# Tuning a minibinder against maize actin-depolymerizing factor 3

The target was actin-depolymerizing factor 3 from Zea mays.

Target sequence: MANARSGVAVNDECMLKFGELQSKRLHRFITFKMDDKFKEIVVDQVGDRATSYDDFTNSLPENDCRYAIYDFDFVTAEDVQKSRIFYILWSPSSAKVKSKMLYASSNQKFKSGLNGIQVELQATDASEISLDEIKDRAR

Starting binder sequence: MSEQEKKLDELIKMFEKFLNKATPEEQEILDKFLDDLAEAEEKDDEEKIEEYIDKLLELLKEFMKRL

All structures were generated by a model, and every effect on binding was predicted from them rather than measured.

## The edges of the interface

The mutant L8->V/Q27->R came out ahead of the starting design in the prediction and became the template, the design on which further edits were made. On binder helix 1, the smaller valine kept leucine's contact with target V97. On helix 2, Q27 had rested against target R5, whereas arginine lay against target S6 and hydrogen-bonded to its backbone. Either edit could have supplied the gain.

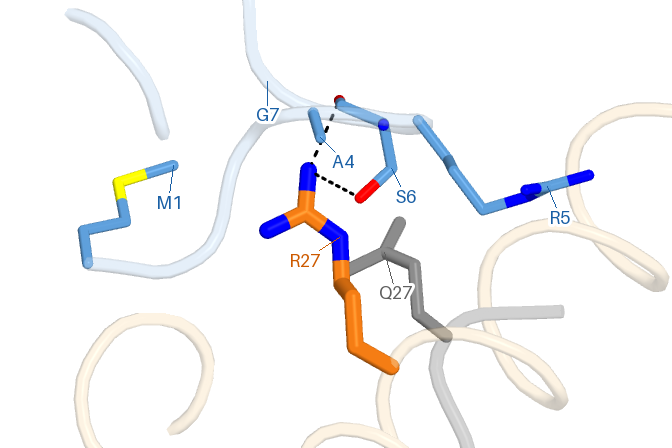
Q27->R beside target R5, S6 and G7, with the old side chain in gray, the new one in orange and target residues in blue. These views use one predicted model apiece and draw its polar contacts as dashes; a bond that most other predictions lack is treated as absent in the text.

## The face against target K96 to S105

With F15->L/L37->R, predicted affinity fell sharply, and the template was kept. Binder F15 had covered target M101 and S105, and binder L37 had met target V97. The mutant could not be placed reliably, so its contacts are unknown. Shrinking one hydrophobic side chain and making another charged plausibly undermined the nonpolar center of the interface.

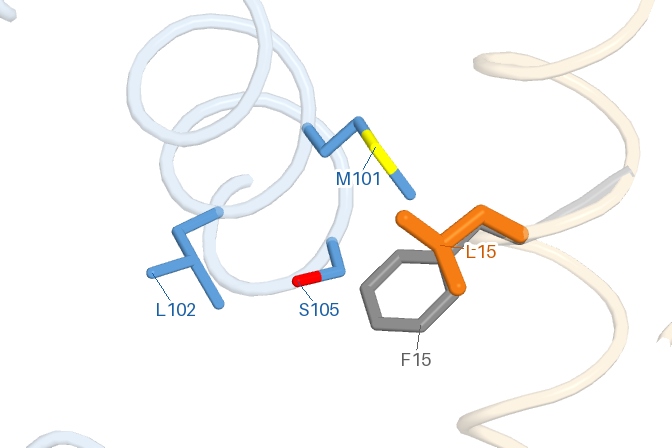
F15->L near target M101, L102 and S105, with the mutant laid onto the template's pose.

D31->V/E41->I scored far below the template and yielded no trustworthy binding arrangement. Binder D31 had made no lasting contact, but E41, on helix 2, had lain against target K96 and V97 and hydrogen-bonded to the backbone of V97 and K98. An isoleucine side chain cannot accept hydrogen bonds, which makes that edit the likelier cause.

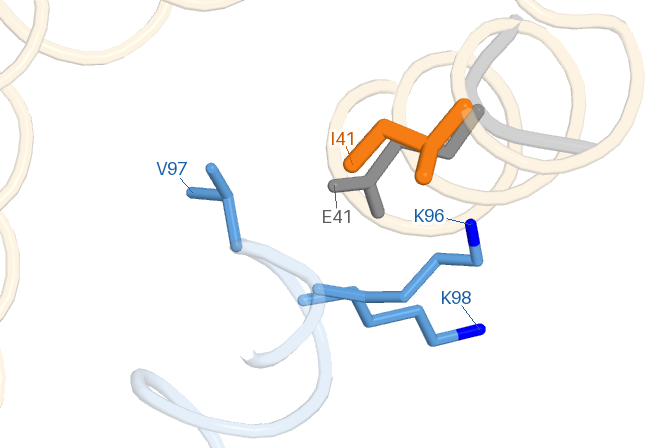
E41->I near target K96, V97 and K98, with the mutant superimposed on the template's pose.

The pair L34->Y/E41->Q was predicted to be severely damaging, and the binder's placement was again uncertain. Tyrosine may have been too bulky where binder L34 had touched target M101. Glutamine preserved the shape of E41 but removed a negative charge beside the target's lysines, so both edits were suspect.

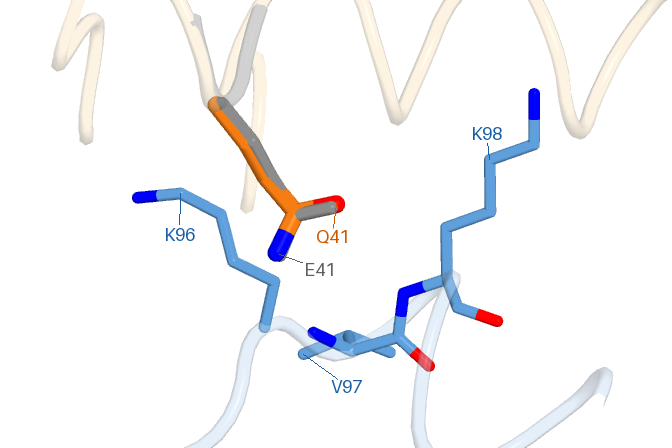
E41->Q beside target K96, V97 and K98, with the mutant overlaid on the template's pose.

L37->D/E41->Y came out behind in the prediction. Aspartate gave up leucine's contact with target V97 and only grazed K96 and K98. Tyrosine still touched target K96 and bonded to the V97 backbone, but lost the bond to K98. Binder L56 gained a contact with target M101, apparently too little to compensate.

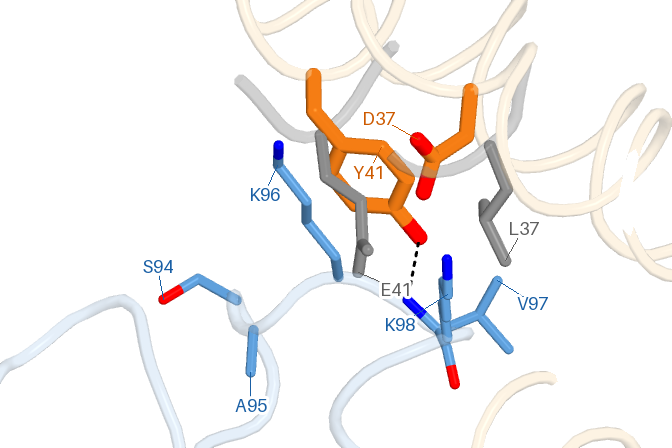
L37->D/E41->Y beside target S94 to K98, with the old binder laid onto the new pose.

The modelled interface improved with F15->Y/A38->D, and both edits entered the template. Tyrosine retained the ring's contacts with target M101 and S105 and also reached L102. On helix 2, binder A38 had simply touched target K98, while aspartate added a salt bridge to it. Keeping the aromatic ring and pairing a charge both made chemical sense, although their contributions were not separated.

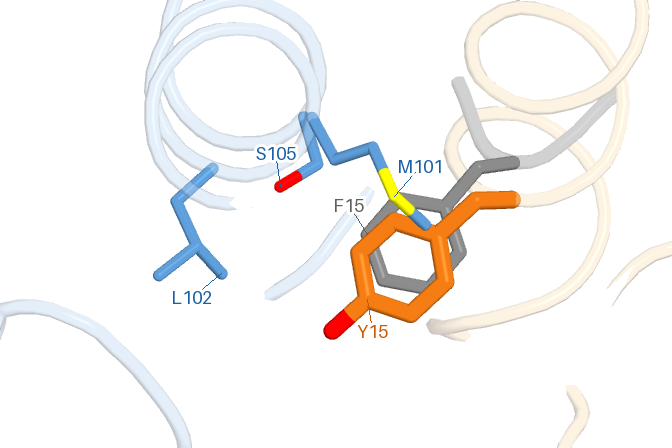
F15->Y against target M101, L102 and S105.

## Helix 1 and its neighbors on helix 2

V8->P/D35->S fell far behind the new template in the prediction. Proline still touched target V97, but serine lost the salt bridge that binder D35 had made with target K98. Proline also lacks the backbone amide hydrogen that a helix relies on, so strain in helix 1 may have added to the cost.

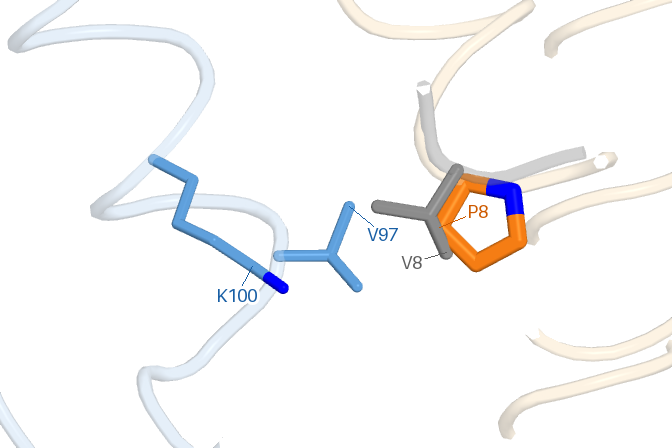
V8->P beside target V97 and K100.

Predicted affinity fell with L19->T/E41->W. Binder residue 19 only brushed target S105 before and after. Tryptophan stayed against target K96 and V97 but lost glutamate's hydrogen bond to the V97 backbone, and the salt bridge from binder D38 to target K98 disappeared. Bulk at position 41 seemed a poor substitute for polar bonding.

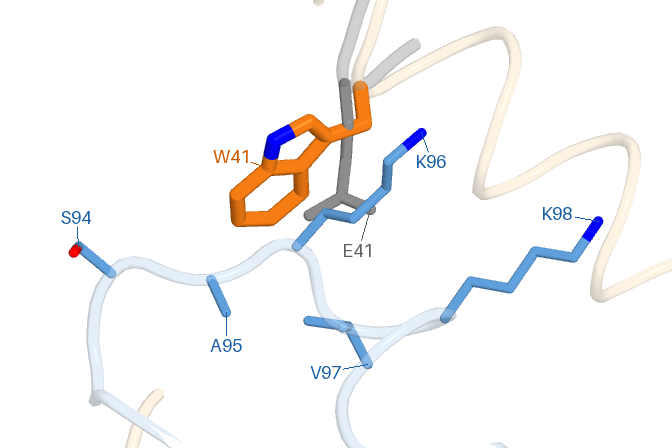
E41->W alongside target S94 to K98.

I12->V/N20->D scored above the template and replaced it. Valine, one carbon smaller than isoleucine, kept the contacts with target K100 and M101, and I53 on binder helix 3 now reached target V97. Neither residue at binder position 20 engaged the target consistently. The smaller valine may have let the helices settle closer, or the added negative charge may have suited this basic site.

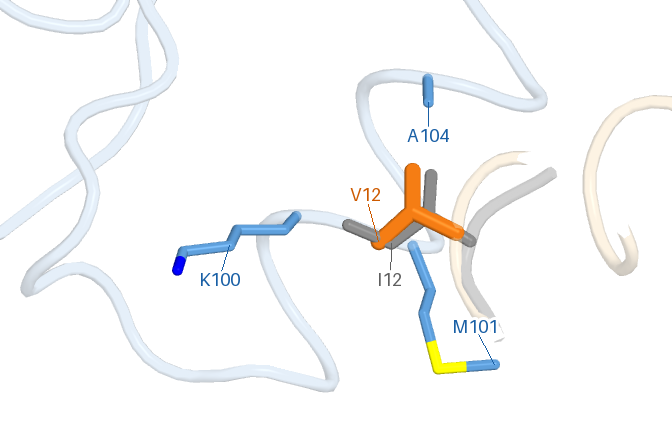
I12->V among target K100, M101 and A104.

Under L11->M/Y15->H, the modelled interface deteriorated badly. Methionine maintained leucine's contact with target M101, while histidine held M101 but lost tyrosine's contact with target S105. Together with the earlier mutant carrying leucine at position 15, this suggested a need for a large aromatic ring, though neither replacement was tested alone.

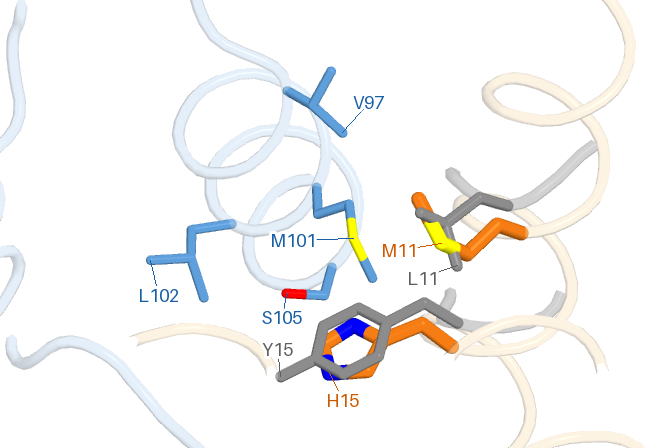
L11->M/Y15->H facing target V97, M101, L102 and S105.

The single edit V8->L, which restored the starting residue, lowered predicted affinity steeply. Valine had sat against target V97, but leucine only skimmed V97 and K100. Binder V12 traded target K100 for A104, and binder E16 lost its contact with A104. Valine was therefore preferred in this template, probably because the longer side chain disturbed how helix 1 was seated.

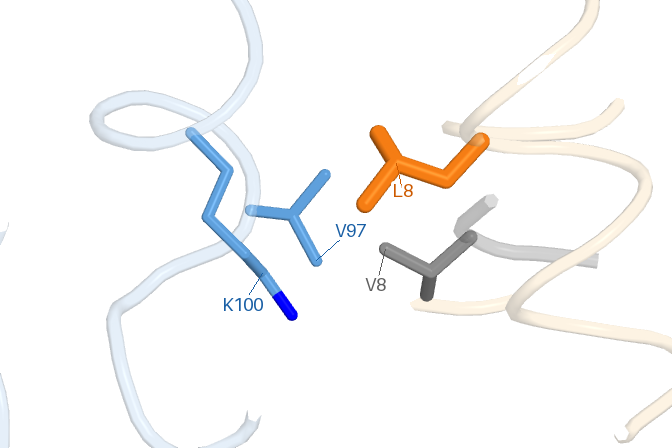
V8->L next to target V97 and K100.

## Helix 2 and the lysines flanking target V97

L37->R/E41->K was predicted to be highly damaging, and no dependable complex emerged. In the template, binder L37 had covered target V97, and E41 had bonded to the backbone of target V97 and K98. The edits placed positive charges opposite target K96 and K98, so repulsion is a reasonable explanation.

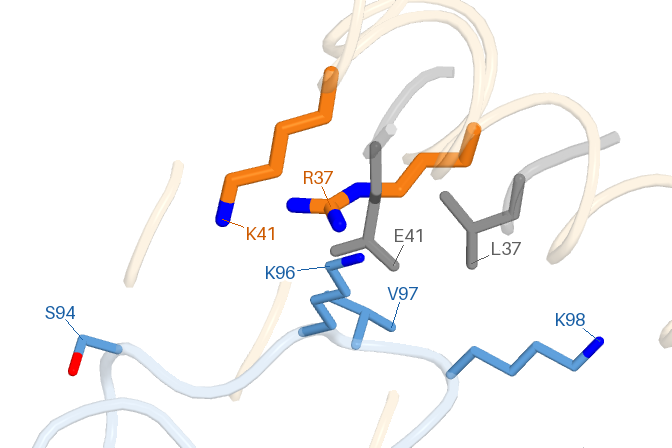
L37->R/E41->K near target K96, V97 and K98.

On its own, L37->N scored far below the template. Asparagine scarcely reached target V97, and the binder shifted. Binder E16 lost target S105, E41 no longer rested on target V97, and D38 lost its salt bridge to target K98. Asparagine is close to leucine in size but polar, so a hydrophobic contact here appeared to hold the wider interface in register.

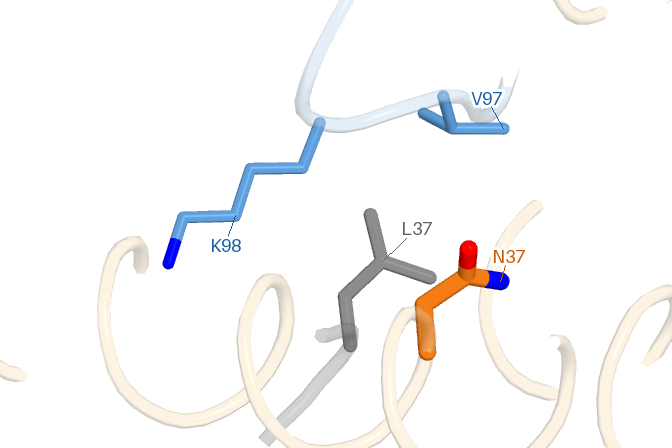
L37->N beside target V97 and K98.

R27->L/E41->Q came out far behind in the prediction. Leucine lost arginine's hydrogen bond to target S6, and glutamine bonded to the backbone of target V97 but no longer to that of K98. Binder D38 switched its salt bridge from target K98 to K96, while binder E16 and I53 lost target S105 and V97, respectively. Polar links were lost at both ends of the interface, so neither edit could be blamed alone.

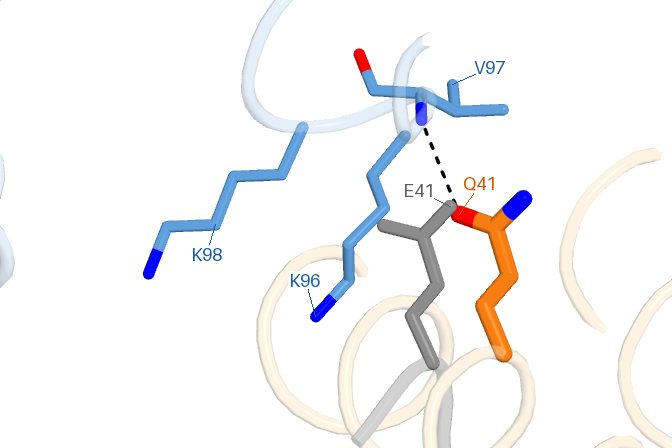
E41->Q against target K96, V97 and K98.

## The rim of the contact surface

E10->L/E42->D was predicted to be tolerated, with no clear gain, and the template stayed. Binder position 10 had no stable target contact in either form, and the shorter aspartate at 42 preserved the salt bridge with target K96. Binder D38 gained a bridge to that lysine, while I53 lost target V97. Charge seemed to matter more than length at position 42.

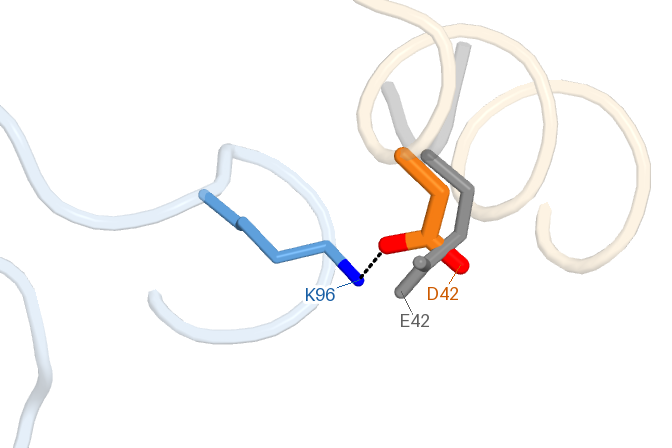
E42->D beside target K96.

Predicted affinity rose with E16->A, and this mutant became the template. Alanine touched target A104 and S105, just as glutamate had, so the contacts do not explain the gain. Alanine favors helices, and it may also have avoided the cost of partly burying a charge against these small, uncharged residues.

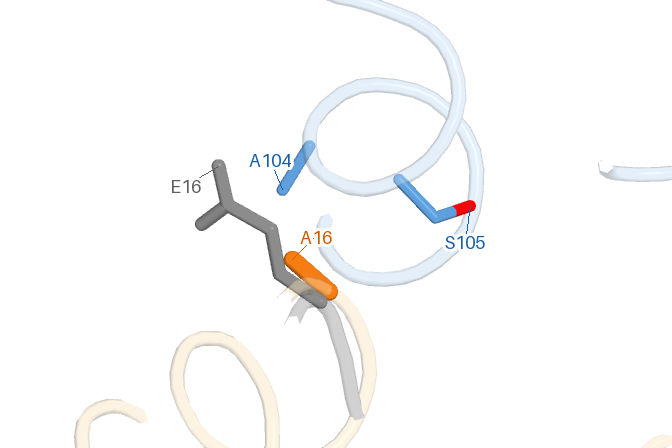
E16->A facing target A104 and S105.

## Helix 3, behind the binding face

F63->Y scored about level with the template and was not kept. Neither ring made steady contact with the target, which may be why the added hydroxyl mattered little. The salt bridge from binder D35 to target K98 vanished without an evident penalty.

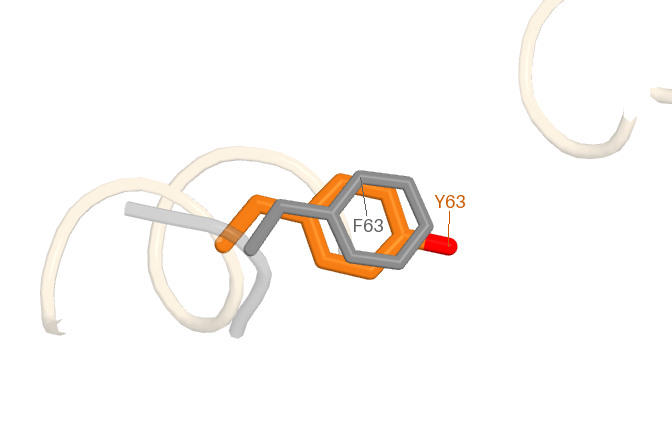
F63->Y, with no target residue near enough to be drawn.

L59->T/L60->I left predicted affinity essentially unchanged and was also set aside. Neither position engaged the target before or after. Binder L56 gained a contact with target M101, and binder D35 again lost its bridge to target K98, suggesting that this bridge was dispensable in this template.

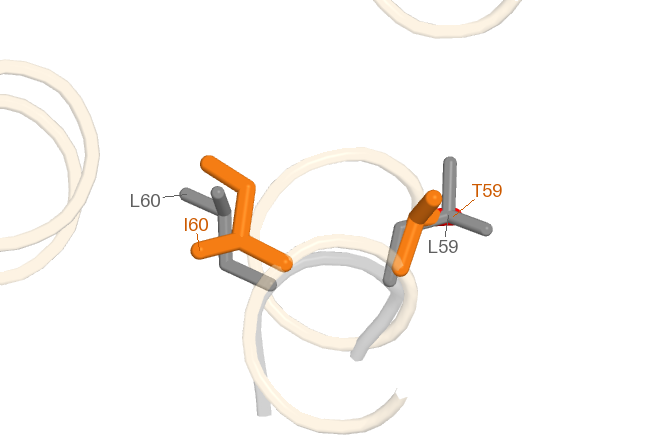
L59->T/L60->I, with no target residue close enough to appear.

## The whole interface

The best design overall was the E16->A mutant, which carried L8->V/I12->V/F15->Y/E16->A/N20->D/Q27->R/A38->D relative to the start. It came out far ahead of the starting design in the prediction, and its interface was modelled with confidence.

Final binder sequence: MSEQEKKVDELVKMYAKFLDKATPEEREILDKFLDDLDEAEEKDDEEKIEEYIDKLLELLKEFMKRL

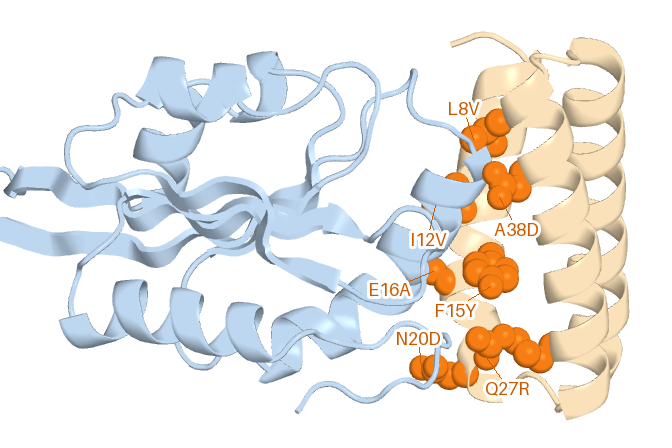
The final complex, with the target in pale blue, the binder in pale orange and side chains that differ from the start as orange spheres.

The predictions favor a closely fitted hydrophobic face over target V97 and M101. In the binder, this meant leucine at 37, valine rather than leucine at 8 and probably a large aromatic ring at 15, supported by L11, V12 and L34. Alanine at 16 suited target A104 and S105 better than glutamate did.

Around that face, the predictions favor acidic binder residues near target K96 and K98. Glutamate at 41 bonded to the target backbone, and every mutant that replaced it scored lower, although each carried a second edit. Aspartate at 38 and either acid at 42 paired with the lysines, while arginine at 27 reached target S6 at the opposite edge.

The predictions argue against polar or charged residues at binder position 37 and against replacing E41, and less directly against proline at 8 or a smaller side chain at 15. Binder positions 10, 59, 60 and 63 tolerated the edits tried but offered no predicted gain.